# Fitting a nanobody to an ArsR-type domain

The target is an HTH arsR-type domain-containing protein from Bacteria candidate phyla, a member of a helix-turn-helix family known for binding DNA. Its site is largely helical, drawing on both ends of the chain shown. Every structure and binding effect here is computed, not measured.

Target sequence: MDIKNVKTLERVFKGVGNHNRIRILLLISEKPAITLDEIVKVMKANYYTIAEHVNRLKSAGLIIKKYQGRFVGHSLSPYGEKMVKILKGFIG

Starting nanobody (VHH) sequence: QVKLQESGGGLVQPGGSLRLSCASSVPLSSLLILGWYRQAPGKQRELVAGILFDGITRYADSVKGRFTISRDDAKNTVFLQMNSLTTEDTAVYYCNAIRPELLDFIYYWGQGTQVTVSS

A model of the two together, with the target as the first chain:
Amino acid sequence: MDIKNVKTLERVFKGVGNHNRIRILLLISEKPAITLDEIVKVMKANYYTIAEHVNRLKSAGLIIKKYQGRFVGHSLSPYGEKMVKILKGFIG
Amino acid sequence: QVKLQESGGGLVQPGGSLRLSCASSVPLSSLLILGWYRQAPGKQRELVAGILFDGITRYADSVKGRFTISRDDAKNTVFLQMNSLTTEDTAVYYCNAIRPELLDFIYYWGQGTQVTVSS
Repeated sequence: MDIKNVKTLERVFKGVGNHNRIRILLLISEKPAITLDEIVKVMKANYYTIAEHVNRLKSAGLIIKKYQGRFVGHSLSPYGEKMVKILKGFIG
Repeated sequence: QVKLQESGGGLVQPGGSLRLSCASSVPLSSLLILGWYRQAPGKQRELVAGILFDGITRYADSVKGRFTISRDDAKNTVFLQMNSLTTEDTAVYYCNAIRPELLDFIYYWGQGTQVTVSS
């Protein structure tokens, strides 16, 4: 078994292994370039908790930063788009 | 590469039960979605039941209340308990898994097991 593939699998599951992170990922798919503050408002949750969830999604390679002047938004990576398509198909 | 091997199919009378098993060559914890599909002769392959990595399940409307998907991570095995079988359940049943890979998601299929519901 390739150790690199095992680390990749671990990183992906850590990124989506929380229901709130899945909800945030789906939110980002619906609102491209959404900012952290906007995610916090929608999720109605602690700022630092949401920031950690977003960092986990980024570390999993599922989202990327989009810079719009001073503001940092979040959008799906190509890998994140594939993940969302799969999850939406399952959720139905 | 993931190898999936189904077992437990066979001939059963209407109203009977069968339990299908799908053995995985890799830990189930490495798989995003596990599922059972079926294909009757002349028909398209259709989803029967699925289970997400966190345990959330989905069922086709035609099998809700009669079929139950479950997993045993210690045995690397996914099960489909099929109750109250009818002739319309006759099909080849396939195990399916989706695995995250580097930059992609790969679908794996078993070879299938025949279920025949007949008087």

Numbering is sequential along each chain and follows no antibody scheme. All mutations lie in the binder's loops, CDR1 to CDR3, and each variant is built on the best design so far.

## The CDR2 and CDR3 contacts

The first variant combines L52→K, I56→T and R99→G. L52 rests on target F90, I56 grazes target H19 and F90, and R99 lies against target L9. The binder is predicted to hold on far more loosely than the starting design, with no reliable pose. Putting a charge beside F90 may be costly, although all three mutations give up nonpolar contact.

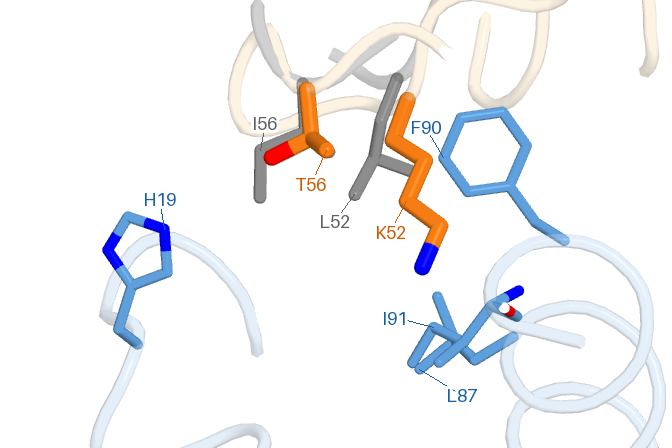
L52→K and I56→T laid onto the earlier pose near target H19, L87, F90 and I91, with old side chains gray, new ones orange and target residues blue. Dashes in these pictures mark polar contacts in a single prediction; the text counts only contacts that most of the models share.

Next come D54→N in CDR2, where the aspartate brushes target H19, and L102→E in CDR3, where the leucine meets target T8. Predicted affinity climbs, and both mutations are carried forward. N54 has no steady contact, while E102 forms a salt bridge with target K4. That charge pairing is a plausible source of the gain, though it is not tested alone.

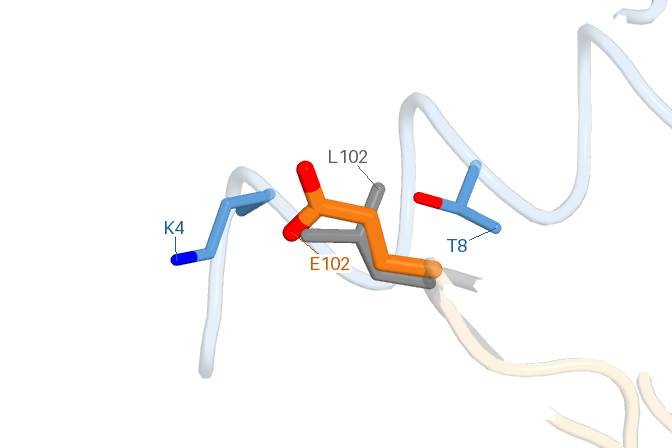
L102→E beside target K4 and T8.

G50→D and L52→I change residues that respectively skim and press on target F90, while E102→L removes the partner of target K4. Against the best design so far, modelled binding is much weaker, and no pose is dependable. The starting design docks with L102, so suspicion falls on the CDR2 mutations.

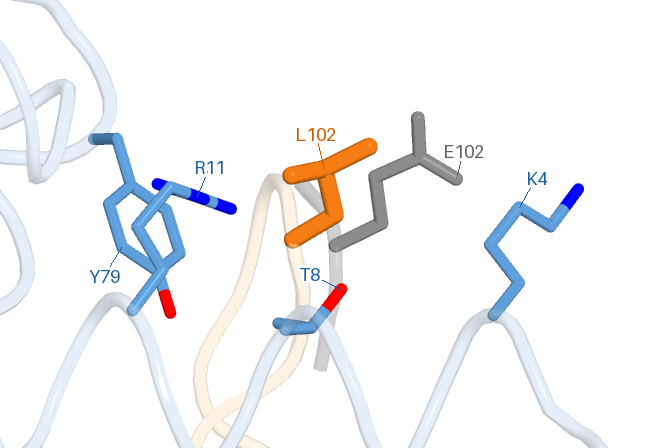
E102→L laid onto the earlier pose near target K4, T8, R11 and Y79.

## The aromatic side chains and their neighbors

F53→Y and F105→Y each add a hydroxyl. F53 lies on target F13, V16 and G17, and F105 on target Y79, K82, M83 and I86. The computed interaction is weakened. Y53 hydrogen-bonds to the G17 backbone and Y105 to the Y79 backbone, while binder L32 gains contact with target F13 and binder P100 loses it. The new bonds may not repay the cost of taking the hydroxyls out of water.

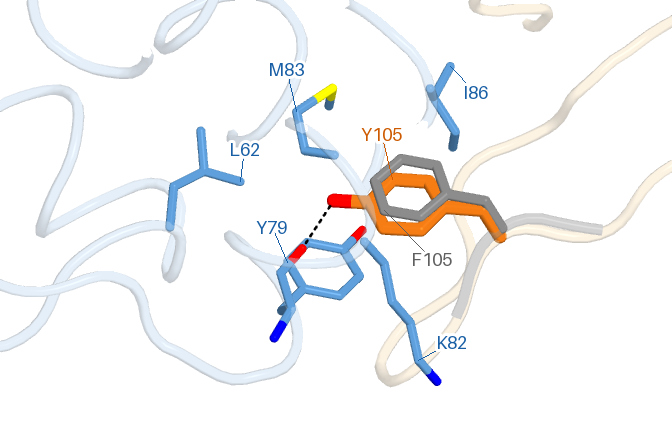
F105→Y among target Y79, K82, M83 and I86.

G50→R places a long, charged side chain at the edge of target F90, and E102→I replaces the glutamate paired with target K4. The binder is expected to grip far more loosely, and it finds no convincing pose. Position 50 may lack room for a side chain, and the salt bridge is forfeited too.

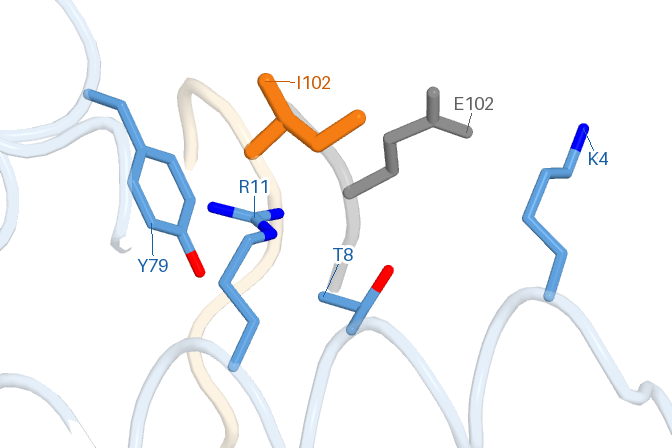
E102→I laid onto the earlier pose near target K4, T8, R11 and Y79.

F53→Y, at the ring covering target F13, V16 and G17, is now paired with Y107→I, at a CDR3 tyrosine grazing target I86. Predicted affinity slips. Y53 hydrogen-bonds to the backbones of F13 and G17 but leaves V16, and I107 makes no lasting contact. Both Y53 variants fall short, suggesting that this patch prefers a nonpolar ring.

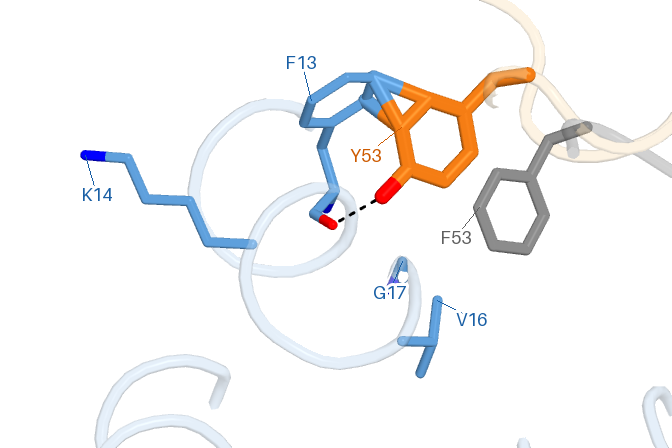
F53→Y beside target F13, V16 and G17.

Another variant joins L32→H, I56→V and D104→E. L32 in CDR1 sits on target M83, I56 lightly touches target F90, and D104 forms a salt bridge with target K82. Computed binding is much weaker than in the best design so far, with no trustworthy pose. The other mutations are conservative, so a polar histidine against methionine is the likeliest cause.

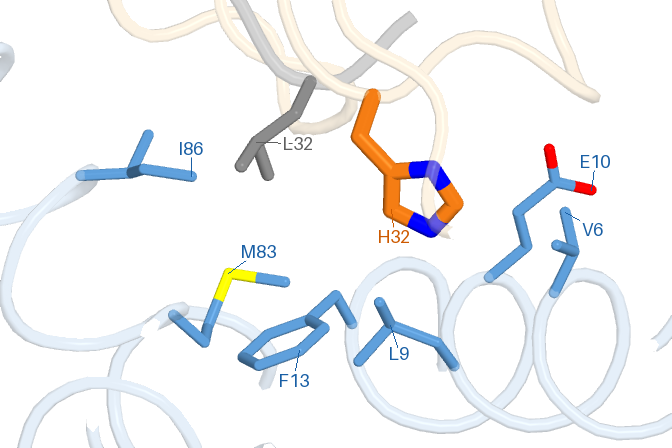
L32→H near target L9, F13, M83 and I86.

S30→Y, F53→I and R58→K come together. S30 touches target L9, F53 spans target F13, V16 and G17, and R58 lies on target F90 and hydrogen-bonds to its backbone. The modelled interaction is weakened. Y30 keeps L9, and K58 keeps F90 while bonding to the backbone of target I91. I53 reaches only F13, which binder P100 no longer touches, so poorer coverage of that patch may explain the loss.

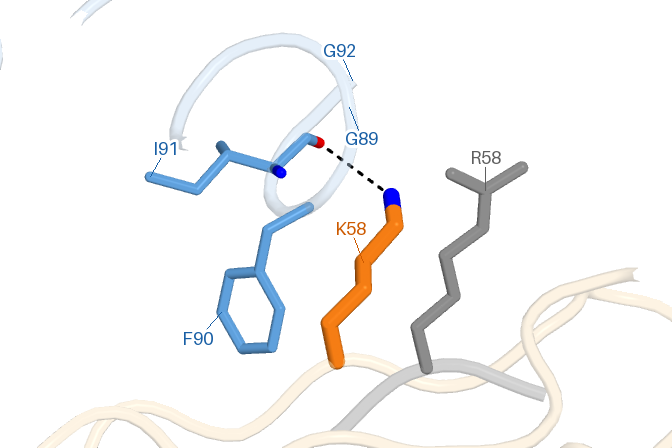
R58→K beside target G89, F90, I91 and G92.

## CDR1 and the surface around target F13 and F90

L31→M changes a residue at the fringe of target F13, and L52→M one resting on target F90. The binder is predicted to hold on more tightly than the best design so far, and both mutations are kept. Each methionine retains the leucine's contact, so the contacts do not explain the gain. A flexible, unbranched side chain may simply fit better.

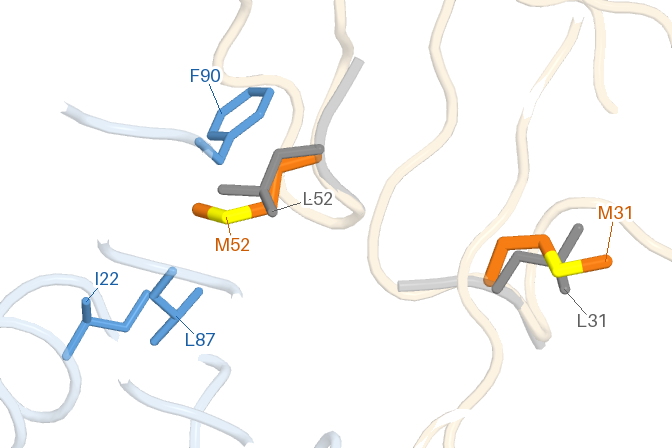
L52→M and L31→M, with target I22, L87 and F90.

L32→Q, F105→R and Y107→M follow. L32 now touches target F13 and M83, F105 covers target Y79, K82, M83 and I86, and Y107 brushes I86. Predicted affinity drops steeply, and no reliable pose emerges. Glutamine and arginine probably suit this greasy surface poorly, and arginine could also repel K82.

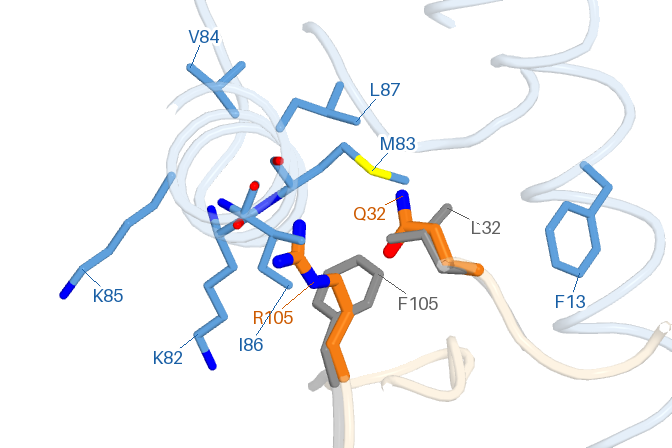
F105→R and L32→Q laid onto the earlier pose near target F13, K82, M83 and I86.

S30→N, L32→Y and I56→V alter residues that meet target L9, target F13 and M83, and the edge of target F90, respectively. Modelled binding is far weaker than in the best design so far. Those contacts all persist, and Y32 even adds target I86. Crowding by the larger ring is possible, but the contacts alone do not account for the result.

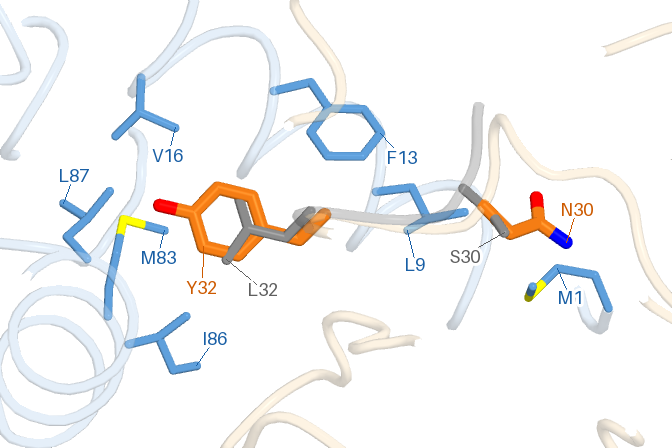
L32→Y and S30→N near target L9, F13, M83 and I86.

S29→M and S30→I replace serines that skim target F13 and touch target L9, respectively. With them comes E101→V, at a residue whose backbone hydrogen-bonds to target Y79. The computed interaction is strengthened, and all three are carried forward. Each position keeps its contact, binder Y107 settles onto target I86, and binder D104 packs less against target K82 but retains the salt bridge. Isoleucine plausibly suits L9 better than serine does, while the backbone bond needs no glutamate side chain.

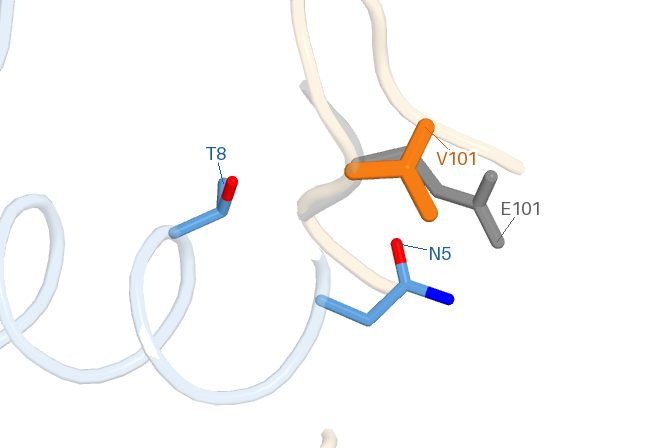
E101→V near target N5 and T8.

L32→S shrinks the side chain on target F13 and M83, while G50→F adds a ring at the margin of target F90. The binder is expected to hold on far more loosely, and its pose is uncertain. Serine may leave a gap, and phenylalanine may clash where glycine fits.

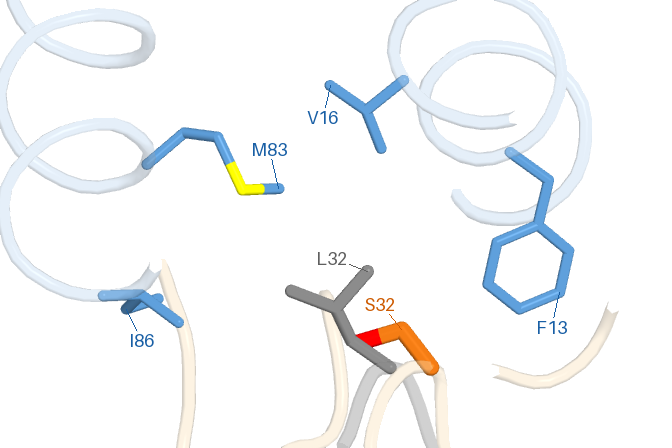
L32→S near target F13, V16, M83 and I86.

## CDR3 and the flanking loops

G50→Y, P100→A and V101→W are combined. G50 just reaches target F90, P100 sits on target L9 and V12, and the V101 backbone bonds to target Y79. Predicted affinity falls sharply, leaving no dependable pose. Every replacement of G50 has accompanied this result, which points to tight space there, though losing proline's rigidity may contribute.

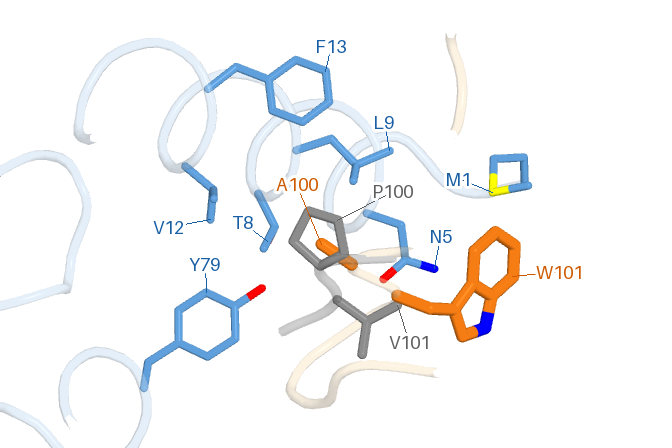
P100→A and V101→W near target L9, V12 and Y79.

I33→F enlarges a CDR1 residue lying on target F90, and Y107→L removes the ring on target I86. Against the best design so far, computed binding is much weaker. F33 still meets F90, but L107 has no steady partner. Leucine may be too short to reach I86, and extra bulk at position 33 could also hurt.

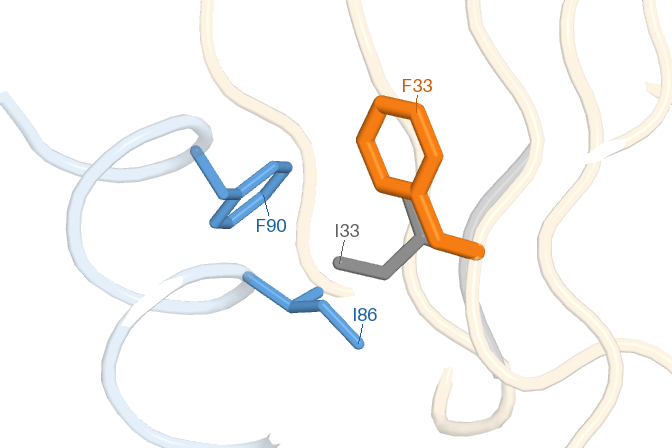
I33→F beside target I86 and F90.

F53→I, at the ring on target F13, V16 and G17, is tried with I98→L, at a CDR3 residue on target I86. The predicted interaction is greatly weakened. L98 keeps I86, but I53 trades V16 and G17 for target L9. Binder I30, L32 and I56 lose target L9, F13 and F90, respectively, while L32 gains target V12 and binder R99 hydrogen-bonds to target N5. The ring may help hold the whole interface in register.

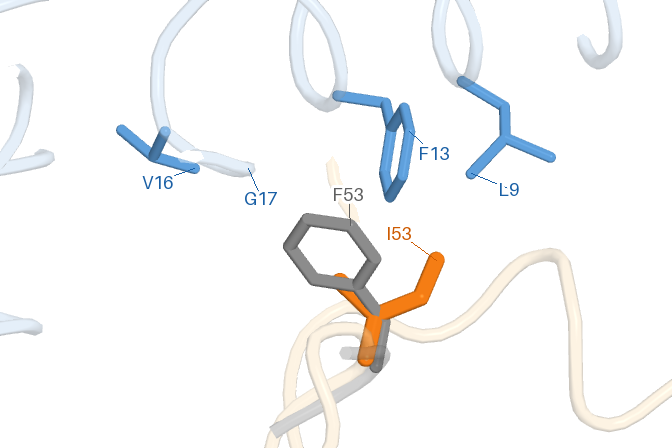
F53→I near target L9, F13, V16 and G17.

M31→Y changes a residue grazing target F13, and D104→W replaces the charged partner of target K82. The modelled grip is far looser than that of the best design so far. Y31 remains peripheral, and W104 lies against K82 with no salt bridge. Packing on the lysine probably cannot substitute for pairing with its charge.

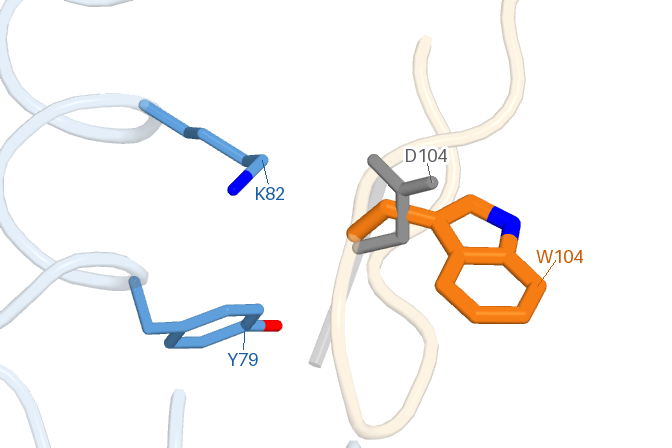
D104→W beside target Y79 and K82.

M52→V shortens the side chain on target F90, and P100→F replaces the proline on target L9 and V12. Predicted affinity falls a long way, with no credible pose. Valine, like isoleucine earlier, branches near the backbone and may fit position 52 badly, while phenylalanine could crowd the target helix.

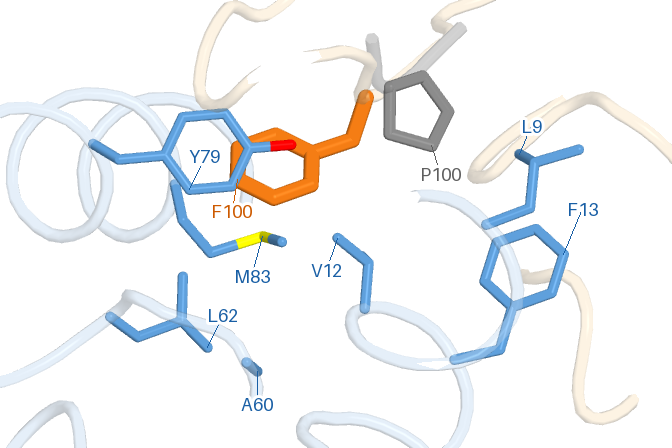
P100→F laid onto the earlier pose near target L9, V12, F13 and Y79.

## What the target asks of a binder

The best design overall carries S29→M, S30→I, L31→M, L52→M, D54→N, E101→V and L102→E. It is predicted to bind far more strongly than the starting design, with moderate confidence in the modelled interface.

Final sequence: QVKLQESGGGLVQPGGSLRLSCASSVPLMIMLILGWYRQAPGKQRELVAGIMFNGITRYADSVKGRFTISRDDAKNTVFLQMNSLTTEDTAVYYCNAIRPVELDFIYYWGQGTQVTVSS

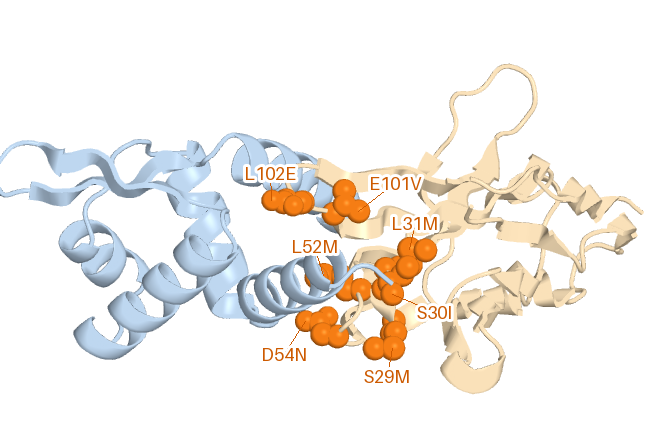
The final complex, with the target pale blue, the binder pale orange and side chains that differ from the start as orange spheres.

The predictions favor closely fitted hydrophobic side chains, although no mutation was tested alone. On the target's N-terminal stretch, binder I30 covers L9, P100 covers L9 and V12, and the nonpolar ring of F53 covers F13, V16 and G17. Binder L32 bridges target F13 and M83. On the C-terminal stretch, binder F105 spans Y79, K82, M83 and I86, with binder I98 and Y107 also on I86. Binder I33, M52, I56 and R58 surround target F90.

The favored polar contacts are few: an aspartate at binder position 104 for target K82, and a backbone hydrogen bond from position 101 to target Y79. Glutamate at 102 is retained, but its salt bridge to target K4 is not among the final model's contacts.

The predictions argue against any side chain at binder position 50, polar or bulky replacements for L32, charged or beta-branched residues at 52, and giving up the rings of F53, P100, F105 or Y107. They also disfavor adding hydroxyls to F53 and F105, even where new hydrogen bonds form.